# Mutating a minibinder against TusB

The target is TusB, a subunit of a sulfurtransferase complex from a Pseudomonadales bacterium. The binder has 87 residues and meets it mainly through a beta sheet.

Target sequence: MSTLHIINKQLPAQGLSACLRVMRPGDAILLIEDGVYLCATEPIAALPDTVHCHVLQEDLQARGLALPVAADNCQMVNYTGFVTLVCSHSRSLGWC

Starting binder: GRRLRLTDEETGAEFEVPLDDLDFEADSRVVPVELAKGKARIARIAVSPDGNAAVVRFFVRFDDDEERPRMLVIKKDGKPYRATLLN

Predicted complex (target, then binder):
């Protein structure tokens, strides 16, 4: 069983830590809406090597942001990539 | 019963599910989607190629004031289908 963790708000440090605590191997993070600030302006701290981070390109563009070079652990996806992530995980869980 | 029918305008992929098959998480109420159908402005629909998942970005106006963003995520993965509504 795998979970797609969708973060749509700029979480405080404790909120991001809570997400990381419940993640299991095969889980992924998807940043959308204001959640994109976590990788664009406040890079996510070291993630476990079993965690993949994705960010919705449309929401970066809407905010005038680009993924910094240092954000090696985050990959841009478009809306097709978004639904593909939904299909490839057993469930989706929202963090707000 | 009523059915939710969505088409991805970028790809032509279609998603369809009876509303009775949906199960929303505790704070993701069916009510915003059903009540907002006449007042919701749909900004984006994306549907997986196999028709088994959909995401909908839309805006809802409450009390004729400001529009509030919503994101609906649905996957057909065993009935009732889990639907996640992000505020």
């Amino acid at each position: 069983m795998s979970t797609l963790h969708i973060i749509n708000k700029q979480l405080p440090a404790q909120g991001l830590s809570a997400c990381l605590r419940v993640m299991r191997p095969g889980d992924a993070i998807l940043l959308i809406e204001d959640g994109v600030y976590l990788c664009a302006t406040e890079p996510i701290a070291a993630l476990p090597d079993t965690v993949h981070c994705h960010v919705l390109q449309e929401d970066l563009q809407a905010r005038g942001l680009a993924l910094p070079v240092a954000a090696d652990n985050c990959q841009m996806v478009n809306y097709t990539g978004f639904v593909t992530l939904v299909c490839s995980h057993s469930r989706s869980l929202g963090w707000c | 019963g009523r059915r939710l029918r969505l088409t991805d305008e970028e790809t032509g992929a279609e998603f369809e599910v009876p509303l009775d098959d949906l199960d929303f998480e505790a704070d993701s109420r069916v009510v915003p989607v059903e009540l907002a159908k006449g007042k919701a402005r749909i900004a984006r629909i994306a549907v997986s190629p196999d028709g088994n998942a959909a995401v909908v970005r839309f805006f809802v106006r409450f009390d004729d004031d400001e529009e509030r963003p919503r994101m609906l995520v649905i996957k057909k993965d065993g009935k009732p289908y889990r639907a996640t509504l992000l505020n």

The site centers on a target helix carrying Y79, F82, V83, V86 and C87. Around it lie hydrophobic I6 and I32, acidic E33, E58 and D59, and loop residues N8, K9 and H89.

Every structure and outcome here is a computer prediction, not a laboratory measurement. Each variant is built on the incumbent, the best design so far, and compared with it.

## D to Q at position 50, A to R at position 54

Binder D50, in a loop, grazes target C87, and A54, in a strand, grazes target V83. The predicted binding outlook is strongly negative. The variant has no reliable placement on the target. Such faint original contacts explain little, though arginine may be hard to fit where alanine was.

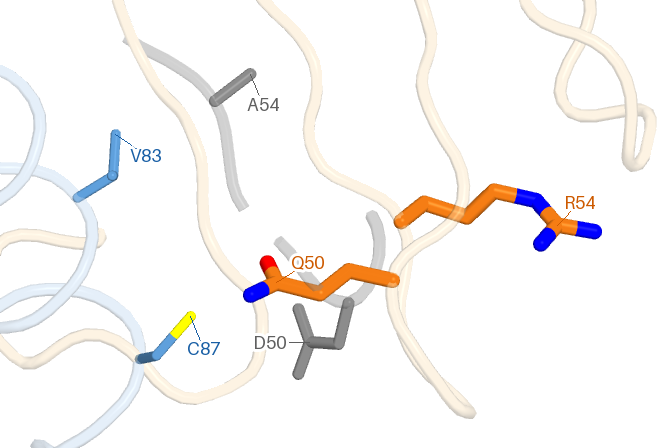
D to Q at 50 and A to R at 54, overlaid on the earlier pose near target V83 and C87, with old side chains gray, new ones orange and target residues blue. In every panel, a dashed line is a polar contact in that particular model; some don't hold up in repeat predictions, and the text doesn't count them.

## S to L at position 48, V to I at position 55

Binder S48 rests against target V83, while V55, mid-sheet, touches target Y79, F82 and V83. If these mutations are applied, predicted binding drops sharply, and the docking becomes uncertain. Both add bulk beside V83, so crowding is a plausible cause.

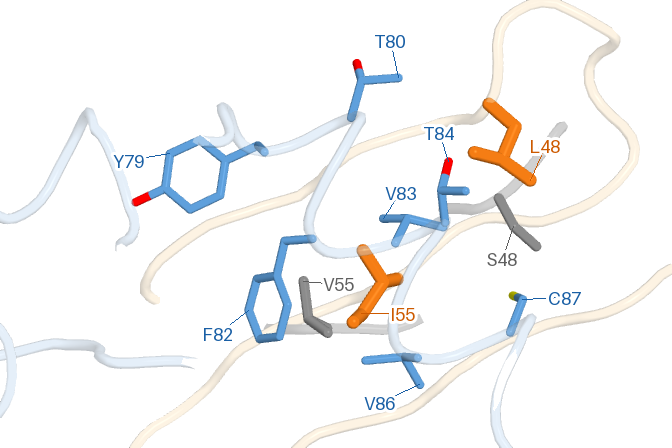
S to L at 48 and V to I at 55, by target Y79, F82 and V83.

## A to K at position 46, A to L at position 53, I to L at position 74

Binder A46 touches target Y79, A53 touches target V86, and I74 only brushes V86. Once the mutations are introduced, the modelled interaction weakens greatly, with no dependable pose. The small alanines may be what lets the sheet lie close to the helix.

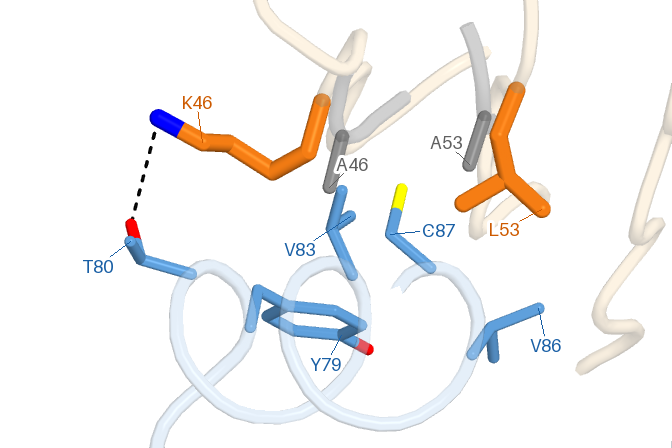
A to K at 46 and A to L at 53, by target Y79, V83 and V86.

## V to T at position 55, K to L at position 75

Binder V55 meets the middle of the helix. K75 lies against its end, hydrogen bonding to the backbone of target V86, C87 and H89. These mutations probably leave the binder holding on far less tightly, with its position unresolved. Threonine brings a hydroxyl to a greasy patch, and leucine cannot make lysine's hydrogen bonds. Either could be costly.

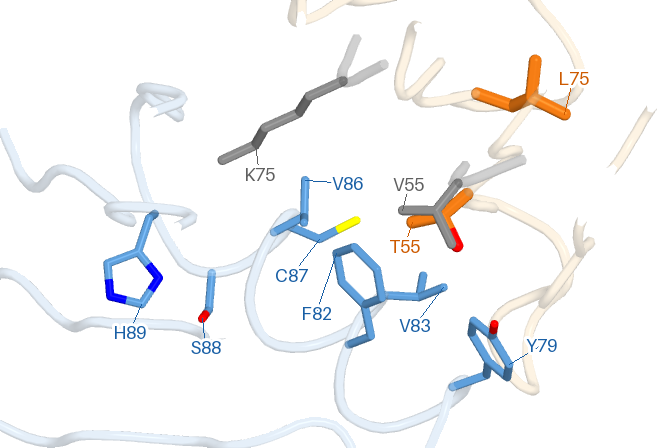
V to T at 55 and K to L at 75, by target F82, V86 and H89.

## R to Q at position 44, V to G at position 73

Binder R44 leans on target Y79, and V73 covers target F82 and V86. The computed outlook is much worse, and no clear pose emerges. Glycine removes a hydrophobic side chain and tends to destabilize strands, though the glutamine may contribute too.

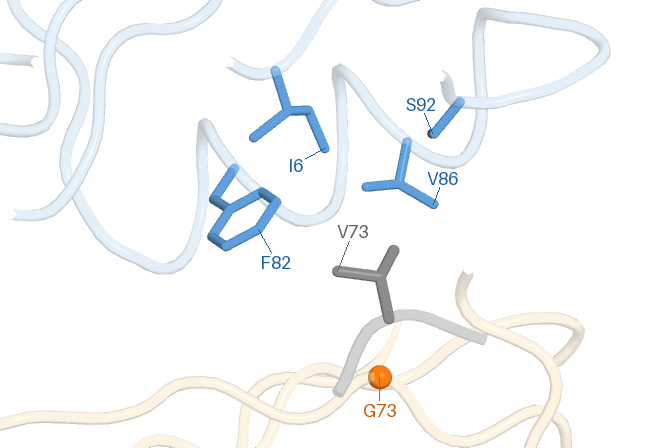
V to G at 73, facing target F82 and V86.

## V to I at position 73, R to Y at position 82

Binder V73 sits on target F82 and V86, while binder R82 lies near another positive charge, target R91. With these mutations, predicted binding stays flat. I73 keeps valine's partners, suggesting room for an extra methyl group. Y82 removes the charge pairing but finds no lasting contact. The starting design remains the incumbent.

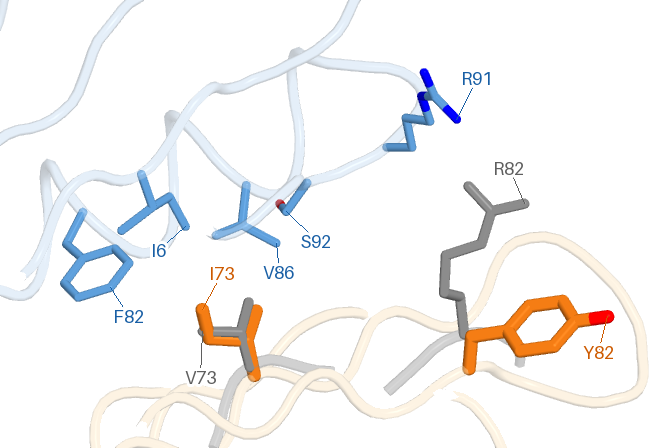
V to I at 73 and R to Y at 82, by target F82, V86 and R91.

## A to R at position 53, M to I at position 71, K to A at position 75

Binder A53 touches target V86, M71 reaches target I32, Y79 and F82, and K75 bonds to the helix end. Once all are replaced, the predicted interaction weakens severely and the pose becomes unreliable. Enlarging A53 and removing K75's amine each echo an earlier setback, but neither can be separated from the change at 71.

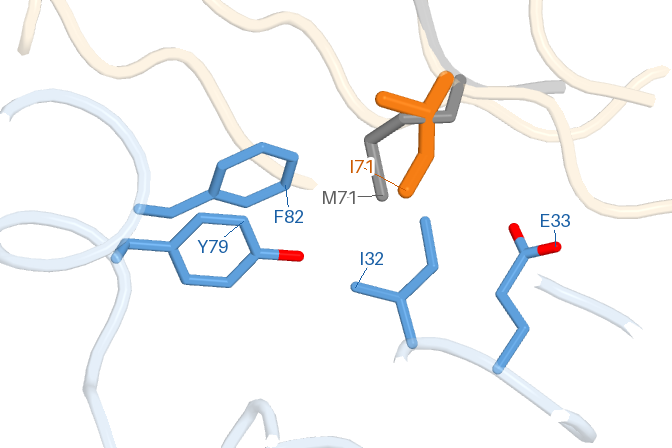
M to I at 71, among target I32, E33, Y79 and F82.

## R to Y at position 44, D to I at position 50, V to M at position 55

Binder R44 touches target Y79, D50 skims target C87, and V55 meets target Y79, F82 and V83. The variant is expected to bind far less tightly, and it cannot be placed with confidence. Methionine may be too long for valine's space, although the other mutations cloud that reading.

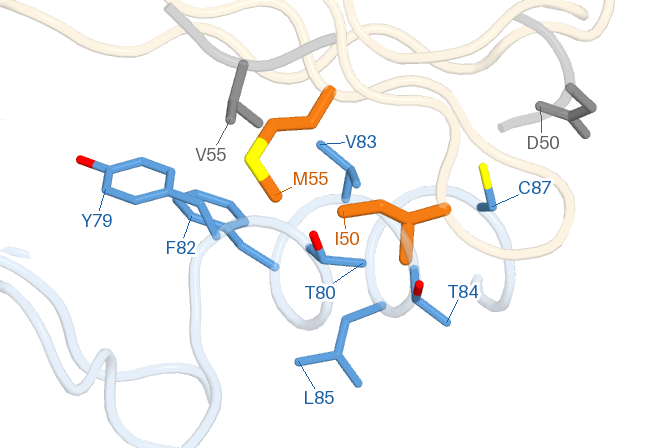
D to I at 50 and V to M at 55, overlaid on the earlier pose near target Y79, V83 and C87.

## I to V at position 45, P to L at position 69, M to H at position 71

All three sit in binder strands. I45 has no lasting target contact, P69 grazes target E33, and M71 touches target I32, Y79 and F82. The predicted outlook is positive, and this variant becomes the incumbent, carrying all three mutations forward.

H71 lies against target I32, E33 and Y79 and hydrogen bonds to E33 and Y79. L69 settles against E33, while V45 stays out of contact. Elsewhere, binder A46 gains contact with target V83, and binder R57 rests on Y79 but loses its salt bridge to E33.

Histidine plausibly suits this partly polar spot because its ring can both pack and hydrogen bond. Replacing proline may also steady the strand, so the credit belongs to the set.

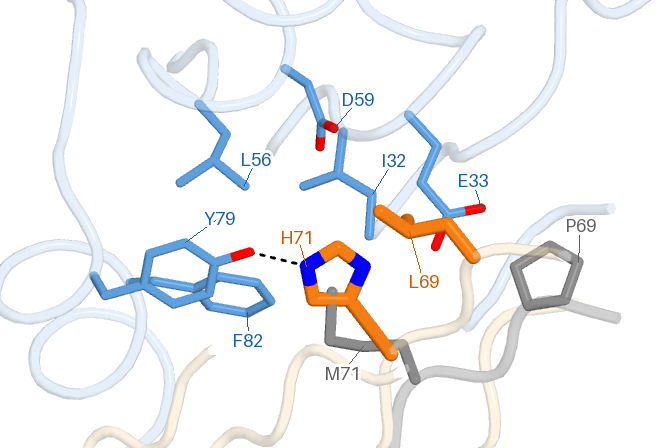
P to L at 69 and M to H at 71, by target I32, E33 and Y79.

## R to K at position 44, L to Q at position 86

Binder R44 rests on target Y79, and L86, in the terminal loop, touches target I6. If these mutations are applied, modelled binding holds level, so the incumbent stays. K44 keeps the Y79 contact, perhaps because it is also long and basic. Q86 touches target I6 and I32, but binder N87 loses its backbone hydrogen bond to target K9, possibly offsetting that addition.

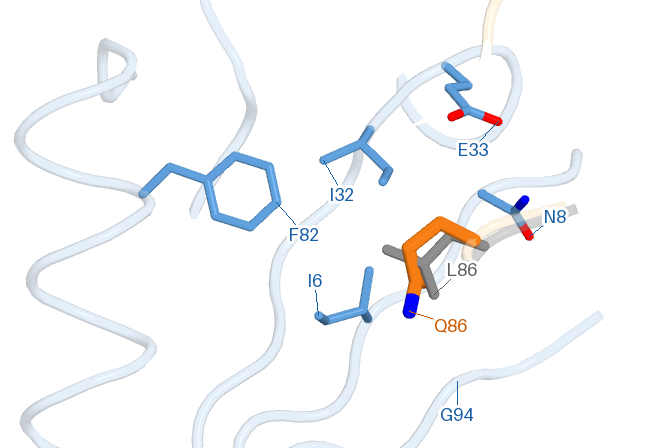
L to Q at 86, near target I6, N8 and I32.

## R to M at position 44, V to A at position 55, R to K at position 70

Binder R44 and V55 both touch target Y79, V55 also meets F82 and V83, and R70 brushes target E33. Once these mutations are made, the computed interaction is far weaker, with no settled pose. Alanine could leave a gap against the helix. Larger, smaller and more polar replacements for V55 have now fared badly, though always alongside other mutations.

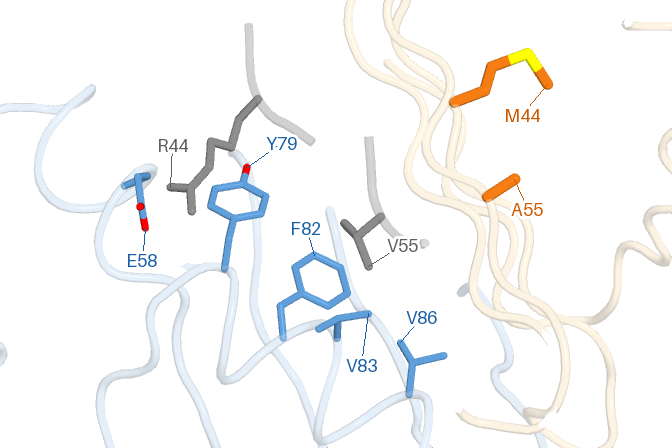
R to M at 44 and V to A at 55, overlaid on the earlier pose near target Y79, F82 and V83.

## R to Y at position 44, R to M at position 57, V to M at position 73

Binder R44 and R57 touch target Y79. R57 also hydrogen bonds to it and forms a salt bridge with target D59, while V73 covers target F82 and V86. These mutations probably leave binding much looser, and the docking is unresolved. Losing two arginines beside an acidic patch is a likely cost, and methionine may fit position 73 less well than a branched residue.

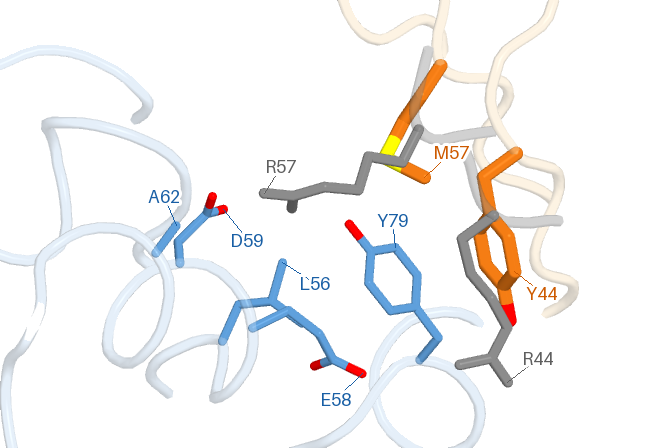
R to Y at 44 and R to M at 57, overlaid on the earlier pose near target E58, D59 and Y79.

## E to V at position 14, L to I at position 86

Binder E14 sits in a strand without steady target contact, and L86 touches target I6. The predicted outlook is favorable, and both mutations enter the new incumbent. I86 reaches target I6, N8 and I32, so its branched, nonpolar shape may fill this corner better than leucine or glutamine. V14 makes no lasting contact, but valine favors strands and could help indirectly.

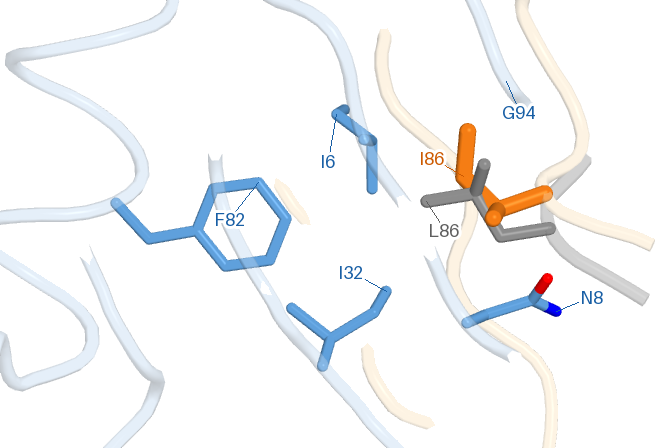
L to I at 86, among target I6, N8 and I32.

## E to L at position 67, N to Q at position 87

Binder loop residue E67 has no steady target partner, and N87 makes a backbone hydrogen bond to target K9. With these mutations, predicted binding is about the same, and neither is kept. L67 remains out of contact, while Q87 makes backbone bonds to target N8 and K9. Such bonds may depend little on side chain length.

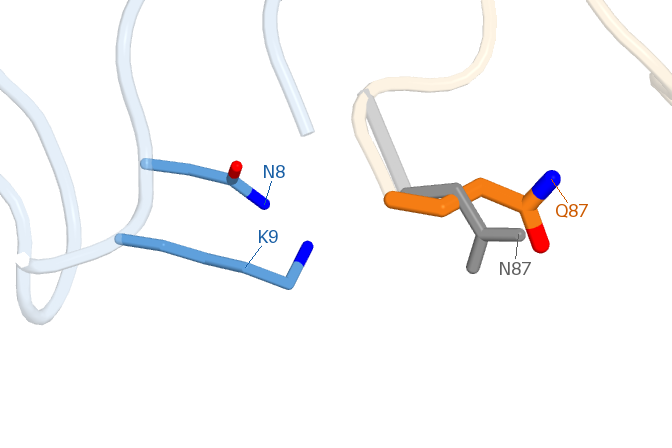
N to Q at 87, beside target N8 and K9.

## F to R at position 59, D to A at position 63, V to I at position 73

Binder F59 and D63 lack steady target contacts, and V73 touches target F82 and V86. Once the mutations are in, the modelled interaction persists essentially unaltered, as does the incumbent. R59 and A63 find no partners, and I73 again appears to do valine's job.

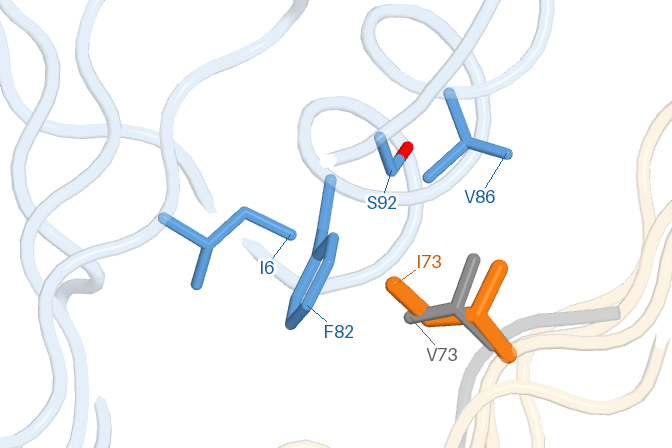
V to I at 73, against target F82 and V86.

## V to I at position 47, K to R at position 75

Binder V47 grazes target V83, and K75 bonds to the backbone of target V86, C87 and H89. The variant is expected to bind about as tightly and is not adopted. I47 still only grazes V83. R75 keeps the V86 bond and trades the others for a hydrogen bond to target S92 and contact with R91, while binder R82 bonds to target S90's backbone. One polar network seems to substitute for another.

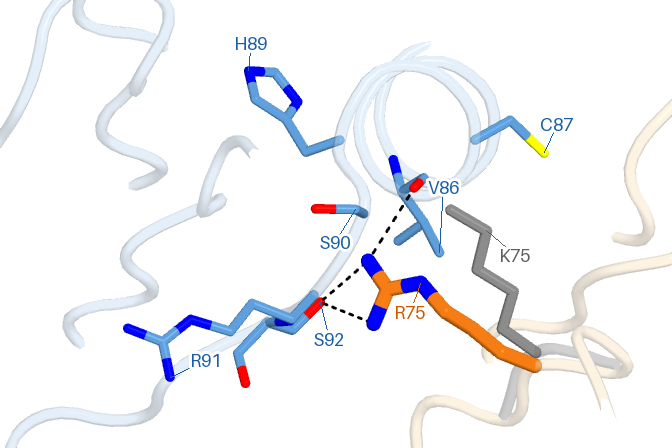
K to R at 75, near target V86, R91 and S92.

## I to L at position 74, N to Q at position 87

Binder I74 has no lasting target contact, and N87 makes its backbone bond to target K9. The predicted outlook is neutral, so the incumbent stands. L74 just brushes target V86, and Q87 again bonds to target N8 and K9. Both changes are conservative, which may explain the small effect.

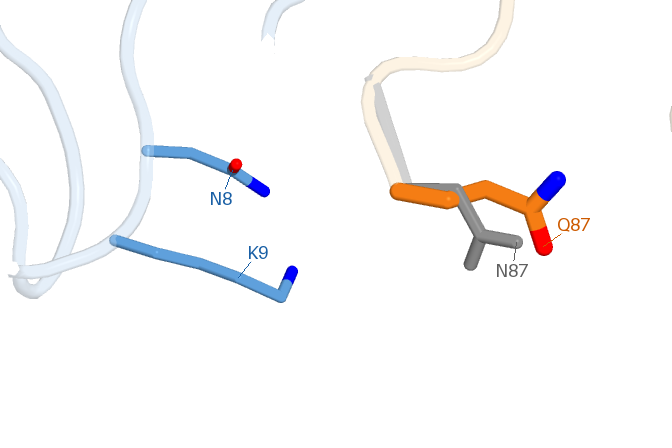
N to Q at 87, next to target N8 and K9.

## What TusB wants from a binder

The best design has a confidently modelled interface and is predicted to bind better than the start. It carries E to V at position 14, I to V at position 45, P to L at position 69, M to H at position 71 and L to I at position 86.

Final binder: GRRLRLTDEETGAVFEVPLDDLDFEADSRVVPVELAKGKARIARVAVSPDGNAAVVRFFVRFDDDEERLRHLVIKKDGKPYRATLIN

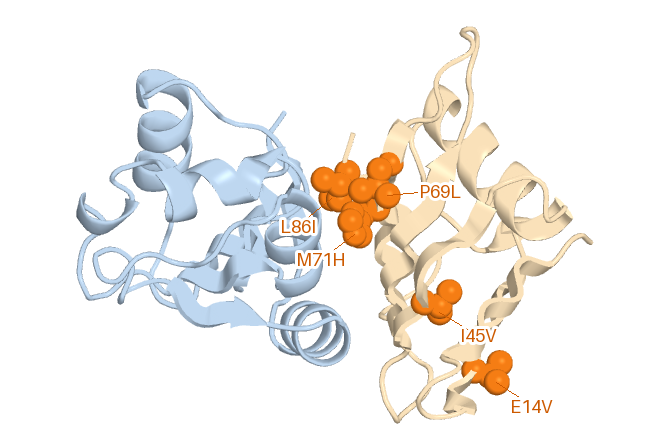
The final complex, with the target pale blue, the binder pale orange and side chains that differ from the start as orange spheres.

The predictions favor compact hydrophobic side chains against the target helix: valine at binder position 55, valine or isoleucine at 73, and alanine at 46 and 53. Toward target I32 and E33, they favor histidine at 71 together with leucine at 69, and isoleucine at 86 reaching I6 and I32.

At the edges, they favor long basic residues: arginine at 57 for target E58, D59 and Y79, arginine or lysine at 44 beside Y79, and either at 75 to hydrogen bond with the helix end.

They disfavor adding bulk at 46, 48 or 53, replacing V55, putting glycine or methionine at 73, and removing the charge at 44, 57 or 75. Since every variant combines mutations, these preferences are inferred from patterns rather than established one residue at a time.